# Designing a minibinder against KaiB

The target was the circadian clock protein KaiB from Betaproteobacteria.

Target sequence: MGEHGKFKYRFLLYVTGRTPRSLRACANLRHICEQYLGGEGIAYELSLIDILEHPELAETAHILATPAMIRTAPPPVCRIIGDLSDAAKVLAALGILDSDLPSGPSHKENMP

Starting binder: PDEEDDIKFEENPKNPDKTKDDIRRIAKKIREKAKSGKNGKHVMKFLDILEDYLERNDNDDYYDAILAELNDLLEIIEA

The two are predicted to dock like this:
């Protein structure tokens, strides 16, 4: 029962064609997922939706500004607009890291 | 102070009606260009959805992002 959800995190990334911002958002999200979820053994799924190919999906998700990421699992749903270039801001908004300063090295400053 | 004619609360054109007009102007240009493109039907559908959103919402939190995205879309359609 507890492992029937095979992915703890599910992300939808909405883009509008192959613009530089869309390509950057895709690369940034893949990097964040690989570094902060995959590296910790946390299962995730990332799906890319190009609204030029699937405009009805943007309507259903109420996405009109892209690039836009929606985390559909775990609840609650979380949305981030932009190219996801600030990994620390993205991680903080998603609640993936509880630290104030996620920068990759394990040598970080935690205030008691 | 030479700011008597300047409106203290009316900052740099944050009028949502003007931003909506800019979005509509760019959307019309995209429709004209996309009409003959291979993405034409999907672009038209997306713009229909966008214009419906603009009618339902007065919140301008996304208007600048929408405008930037439409400018990007126009650029790839013109290329």
């Amino acid at each position: 029962m507890g492992e029937h959800g095979k992915f703890k995190y599910r992300f939808l990334l909405y883009v509008t064609g192959r613009t530089p911002r869309s390509l950057r958002a895709c690369a940034n999200l893949r990097h964040i997922c690989e570094q902060y979820l995959g590296g910790e053994g946390i299962a995730y799924e990332l799906s890319l939706i190009d609204i030029l190919e699937h405009p009805e999906l943007a309507e259903t998700a109420h996405i009109l500004a892209t690039p836009a990421m929606i985390r559909t699992a775990p609840p609650p749903v979380c949305r981030i607009i932009g190219d996801l270039s600030d990994a620390a801001k993205v991680l903080a908004a998603l609640g993936i890291l509880d630290s104030d300063l996620p920068s990759g090295p394990s040598h970080k400053e935690n205030m008691p | 102070p030479d700011e008597e004619d300047d409106i203290k609360f009316e900052e740099n054109p944050k009028n949502p009606d003007k931003t909506k007009d800019d979005i509509r102007r760019i959307a019309k240009k995209i429709r004209e260009k996309a009409k003959s493109g291979k993405n034409g039907k999907h672009v038209m559908k997306f713009l229909d959805i966008l214009e419906d959103y603009l009618e339902r919402n007065d919140n301008d939190d996304y208007y600048d992002a929408i405008l930037a995205e439409l400018n990007d879309l126009l650029e790839i359609i013109e290329a």

Every structure and outcome here came from a model's prediction, and none from an experiment.

## Binder helices 2 and 3

Trial 1 put leucine in place of Ile49 and phenylalanine in place of Leu50, in binder helix 2. The starting design, our first parent sequence, had no reliable placement on KaiB, so neither residue had known partners. Predicted binding dropped. The mutant could not be placed either, leaving the loss unexplained.

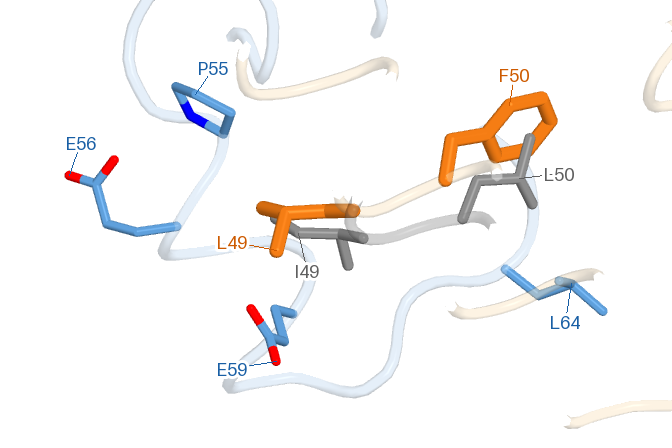
Leucine and phenylalanine in place of binder Ile49 and Leu50, with old side chains gray, new ones orange, and target Pro55, Glu56, Glu59 and Leu64 blue. Dashes in these pictures mark polar contacts in a single prediction; the description keeps to bonds found in a majority of the models.

Trial 2 tried methionine in place of Ala65 and leucine in place of Ile66, helix 3 residues also without assignable contacts. The computed verdict was no change. The position of the binder remained uncertain, and the pair was set aside.

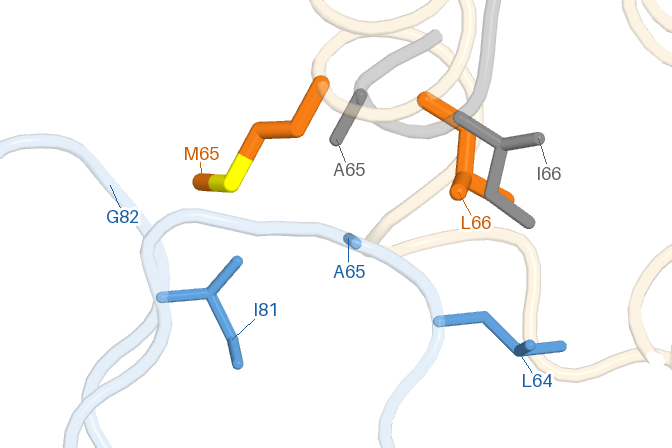
Methionine and leucine in place of binder Ala65 and Ile66, with target Leu64, Ala65, Ile81 and Gly82.

Trial 3 used tryptophan in place of Asp72, further along helix 3, where partners were likewise unknown. The model indicated a probable impairment. A small acid had become a bulky aromatic, but without a dependable complex, no contact could be blamed.

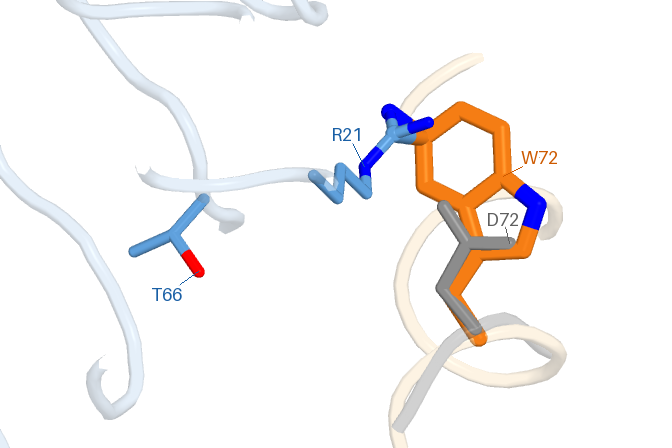
Tryptophan in place of binder Asp72, the old binder overlaid on the new pose, with target Arg21 and Thr66.

Trial 4 placed phenylalanine in place of Tyr53 in helix 2, removing a hydroxyl with no established partner. The mutant was predicted to track the parent sequence closely. It still had no settled binding mode and was not kept.

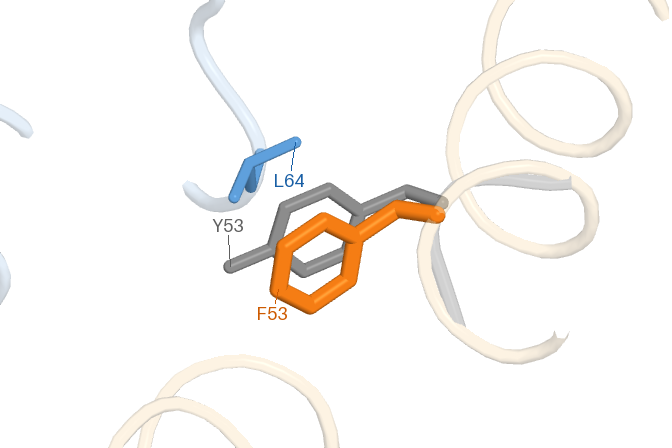
Phenylalanine in place of binder Tyr53, the old binder overlaid on the new pose, with target Leu64.

Trial 5 combined valine in place of Phe46 in helix 2 with leucine in place of Asp72. Neither old residue had defined contacts. Computed binding deteriorated. No trustworthy placement emerged, and the two mutations' effects could not be separated.

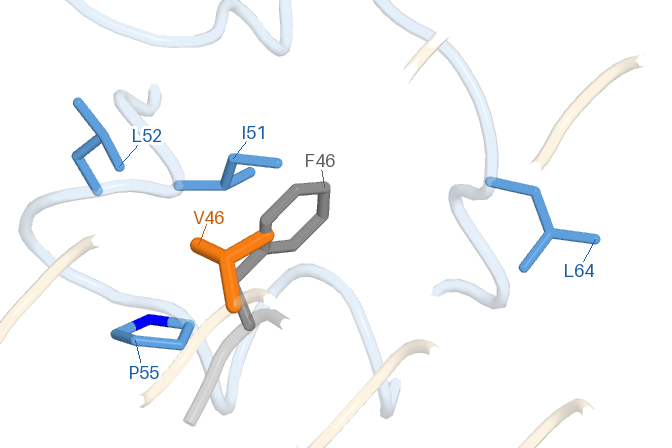
Valine in place of binder Phe46, with target Ile51, Leu52, Pro55 and Leu64.

Trial 6 introduced lysine in place of His42 and asparagine in place of Tyr53, both in helix 2 and still without known partners. Predicted binding stayed level. Contacts could now be read, however: Lys42 lay against target Leu52 and Glu53, forming a salt bridge with the latter, while Asn53 grazed target Ile63. A plausible ion pair had brought no overall gain, so the parent sequence stood.

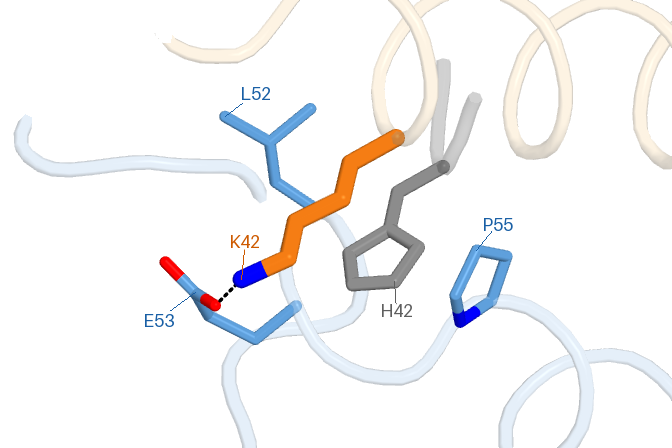
Lysine in place of binder His42, with target Leu52, Glu53 and Pro55.

## Helix 3 and the N-terminal loop

Trial 7 put threonine in place of Glu69, a helix 3 residue whose contacts were undetermined. The predicted verdict was a large improvement, and this became the parent sequence. Thr69 rested on target Ala65 and hydrogen-bonded to the backbone of target Thr66. A short, neutral side chain probably fitted against this loop where a long acid would have been costly to bury.

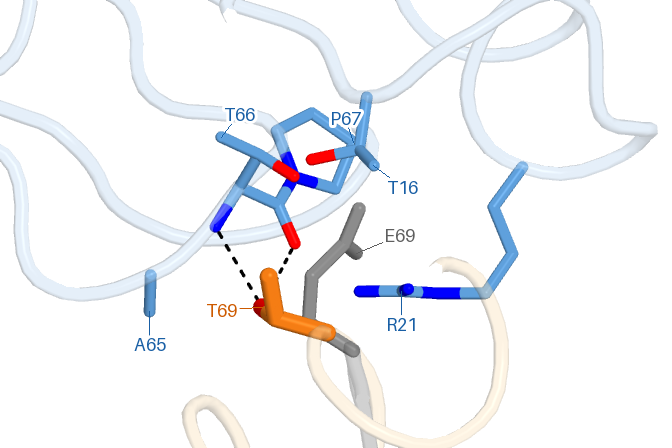
Threonine in place of binder Glu69, with target Thr16, Arg21, Ala65, Thr66 and Pro67.

Trial 8 tried tryptophan in place of Glu11, a binder loop residue with no consistent target contact. The prediction was a probable impairment. Trp11 found no lasting partner either, so the contacts did not explain the result.

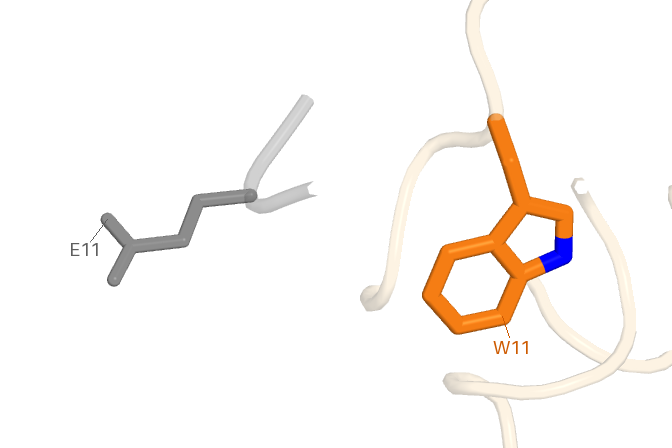
Tryptophan in place of binder Glu11, the old binder overlaid on the new pose, with no target residue near enough to draw.

Trial 9 paired tryptophan in place of Tyr53 with threonine in place of Asp72. Tyr53 had leaned on target Leu64, while Asp72 had touched target Thr19 and formed a salt bridge with target Arg21. The mutant was expected to underperform the parent sequence. Trp53 stayed on Leu64, but Thr72 touched target Thr16 instead of the aspartate's partners. Binder Ile7 gained target Arg79, and binder Leu73 lost target Leu52. The missing salt bridge was a likely cost, though the tryptophan may have contributed.

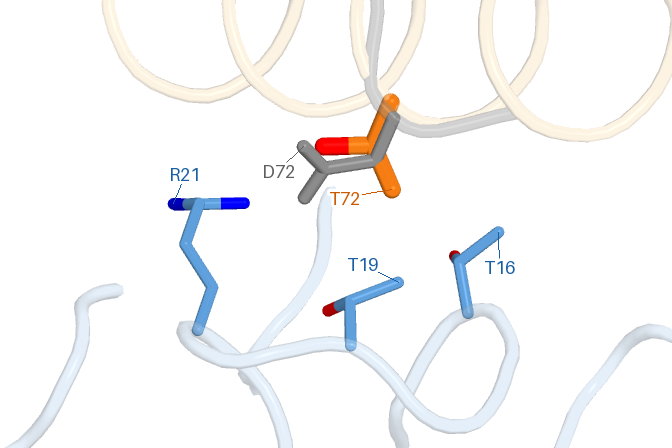
Threonine in place of binder Asp72, with target Thr16, Thr19 and Arg21.

Trial 10 used leucine in place of Thr69, which had contacted target Ala65 and the Thr66 backbone. Modelled binding deteriorated. Leu69 kept Ala65 and reached target Thr16, but could not make the hydrogen bond. Extra hydrophobic contact apparently did not compensate for the hydroxyl.

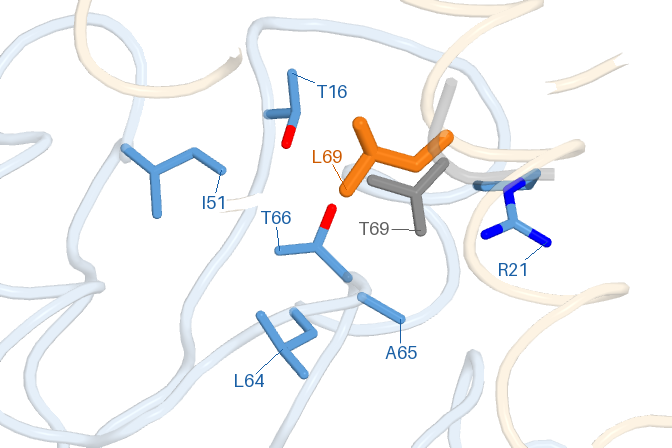
Leucine in place of binder Thr69, with target Thr16, Ala65 and Thr66 among the residues drawn.

Trial 11 brought glutamate in place of Asp6, a loop residue without a regular partner, and glutamine in place of Asp72, which had engaged target Thr19 and Arg21. Predicted binding dropped. The binder shifted on the target, and Glu6 remained unengaged. Gln72 touched both old partners and hydrogen-bonded to Thr19, but formed no salt bridge. This suggested that charge mattered, although neither mutation was isolated.

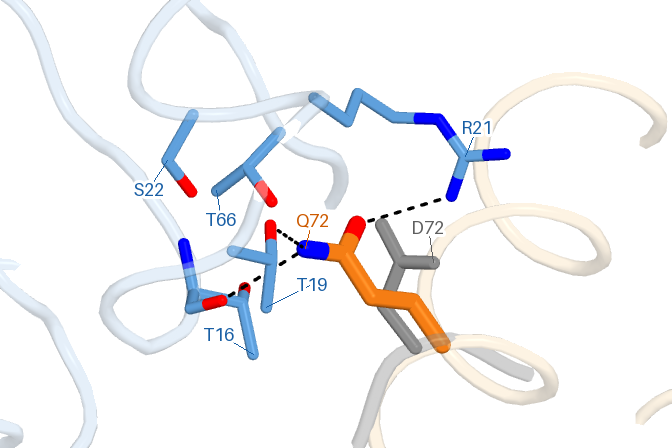
Glutamine in place of binder Asp72, with target Thr16, Thr19, Arg21, Ser22 and Thr66.

## Helix 2 and the target surface from Leu52 to Leu64

Trial 12 put methionine in place of Leu50, which had only brushed target Leu64. The computed verdict was no change, and the mutation was left behind. Met50 held no persistent contact. Elsewhere, binder Ile7 and Lys8 engaged target Arg79, the lysine through a backbone hydrogen bond, and binder Glu10 met target Gly82, while binder Tyr62 lost target Ile81. Position 50 seemed peripheral, and the distant changes may have cancelled out.

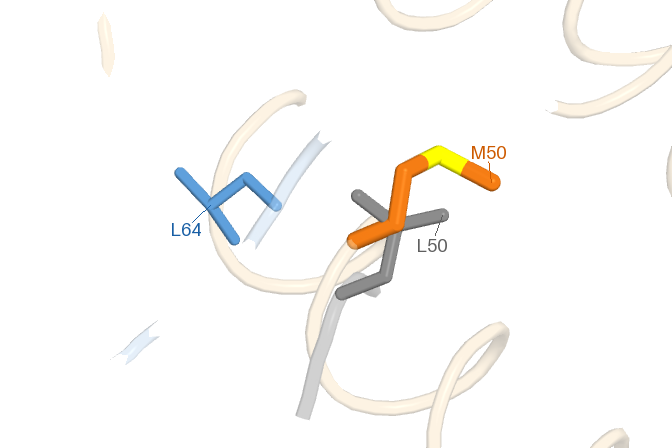
Methionine in place of binder Leu50, with target Leu64.

Trial 13 tried glycine in place of Tyr53, whose side chain had rested on target Leu64. The model indicated a probable improvement, and the mutation was carried forward. Gly53 hardly reached Leu64, while binder Lys45 gained contact with target Pro55. Glycine usually destabilizes helices, but removing the side chain may have let this one settle better. That was compatible with the earlier phenylalanine, asparagine and tryptophan variants, none of which had brought a gain.

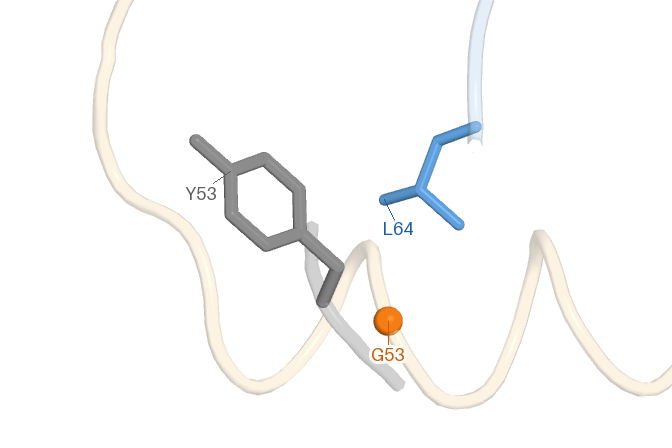
Glycine in place of binder Tyr53, with target Leu64.

Trial 14 combined arginine in place of Lys45 with phenylalanine in place of Ile49. Lys45 had touched target Pro55 and Glu56 and formed a salt bridge with Glu59, the only target residue Ile49 contacted. The mutant was predicted to outbind the parent sequence and replaced it. Arg45 kept the lysine's interactions and also packed against Glu59. Phe49 spread across target Ala58, Glu59, His62, Ile63 and Leu64. A broad ring plausibly suited this largely nonpolar patch, but the credit belonged to the pair.

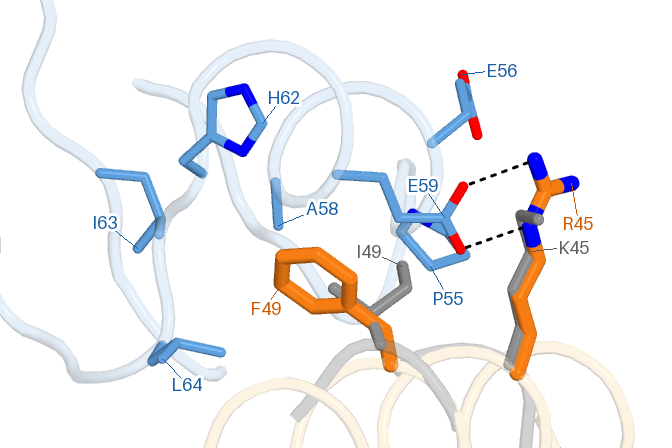
Arginine and phenylalanine in place of binder Lys45 and Ile49, with target Pro55, Glu56, Ala58, Glu59, His62, Ile63 and Leu64.

Trial 15 used isoleucine in place of Val43, which had made marginal contact with target Leu52. Computed binding persisted essentially unchanged. Ile43 packed more fully against Leu52, but the added methylene apparently mattered little, and valine stayed.

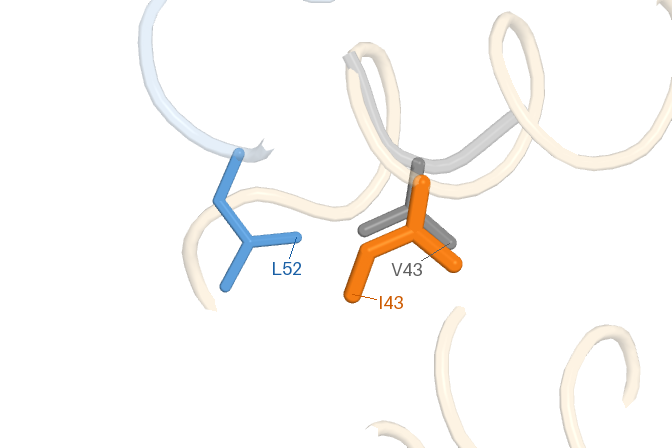
Isoleucine in place of binder Val43, with target Leu52.

Trial 16 introduced leucine in place of Phe49 and tyrosine in place of Leu50. Phe49 had covered target Ala58, Glu59 and His62 through Leu64, while Leu50 had skimmed Leu64. Predicted binding dropped steeply. Leu49 retained only Glu59, whereas Tyr50 lay on Leu64 and hydrogen-bonded to its backbone. Losing the ring's coverage was the likeliest cause, though an aromatic at 50 could also have hurt. Trial 1 had made a similar exchange and also fared worse.

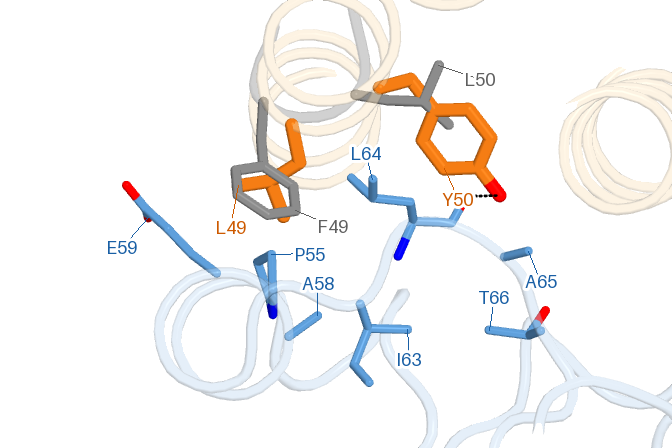
Leucine and tyrosine in place of binder Phe49 and Leu50, with target Ala58, Glu59, Ile63 and Leu64 among the residues drawn.

## Binder helices 1 and 3

Trial 17 put arginine in place of binder Asp21 and aspartate in place of binder Ala65. The former, in helix 1, had no stable target contact, and the latter had lightly touched target Ala65 and Ile81. The predicted verdict was improvement, and both were adopted. Binder Arg21 stayed off the interface, while Asp65 packed against Ile81. Binder Asp6 gained contact with Ile81 and a salt bridge to target Arg79, whose backbone now paired with that of binder Ile7. Better seating of the loop along this strand may have explained the gain, but neither mutation could be credited alone.

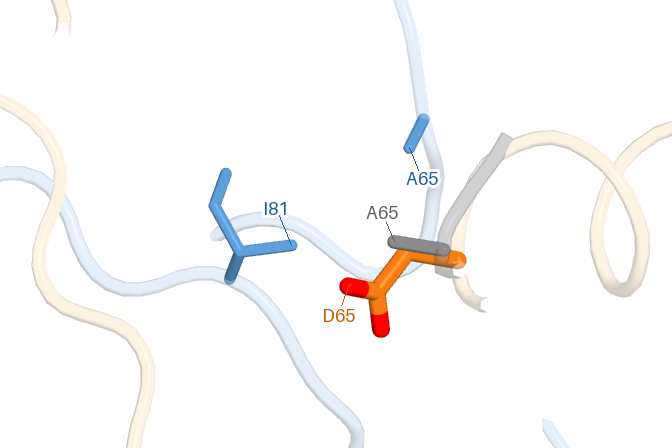
Aspartate in place of binder Ala65, with target Ala65 and Ile81.

Trial 18 tried serine in place of Asp72, which had packed on target Thr19 and paired with target Arg21. The model indicated a probable impairment. Ser72 barely reached Thr19 and lost the salt bridge. Binder Ala68 also lost its backbone hydrogen bond to target Arg21, and binder Asp6 left target Ile81. This single mutation supported a role for the carboxylate, consistent with every other replacement at 72.

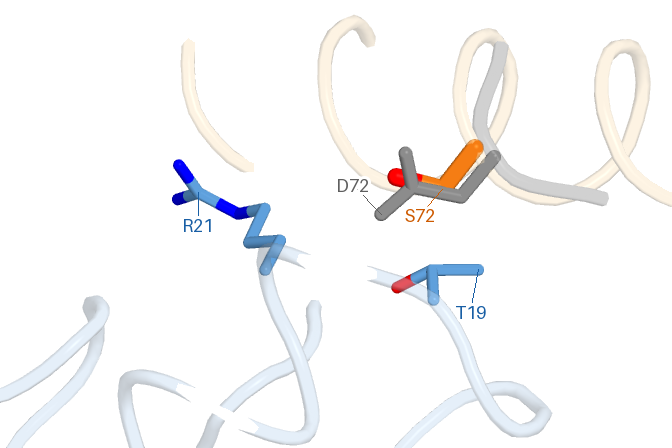
Serine in place of binder Asp72, with target Thr19 and Arg21.

## What KaiB wanted from a binder

The best design came from trial 17 and carried Arg21, Arg45, Phe49, Gly53, Asp65 and Thr69. It was predicted to bind far better than the start, with a confidently modelled interface.

Final binder: PDEEDDIKFEENPKNPDKTKRDIRRIAKKIREKAKSGKNGKHVMRFLDFLEDGLERNDNDDYYDDILATLNDLLEIIEA

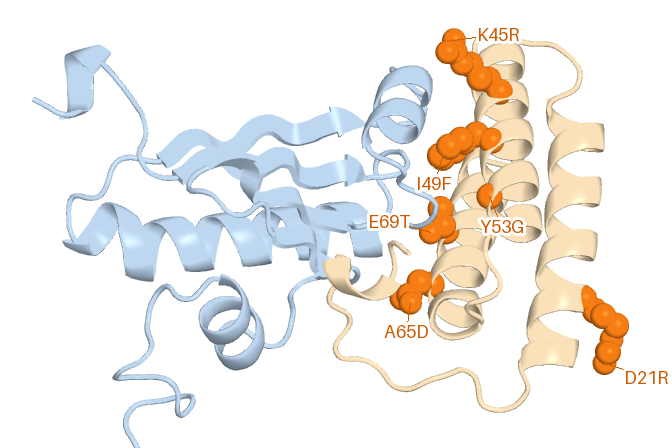
The final complex, with the target pale blue, the binder pale orange, and side chains that differ from the start as orange spheres.

In helix 3, the predictions favored a small hydroxyl side chain at 69, bonding to the target Thr66 backbone, and aspartate at 72, facing target Arg21. Binder Leu73 and Ile76 added hydrophobic contact with target Thr16 and Leu52, binder Ile66 met target Leu64, and binder Tyr62 and Asp65 rested on target Ile81.

In helix 2, they favored an aromatic ring at 49 over target Ala58 to Leu64, a positive charge at 45 beside target Glu59, and glycine at 53. Binder Phe46 covered target Ile51 and Ala58, while binder His42 hydrogen-bonded to the target Leu52 backbone.

The binder's loop completed the modelled interface. Asp6 paired with target Arg79, Ile7 made backbone hydrogen bonds with target Arg79 and Ile81, and Phe9 packed against target Ile80, Lys89, Val90 and Ala93, although no trial varied positions 7 or 9.

The predictions argued against neutralizing Asp72, using glutamate or leucine at 69, placing tryptophan at 11, and trading the ring at 49 for one at 50. Added contacts alone, as at 42 and 43, did not ensure better predicted binding.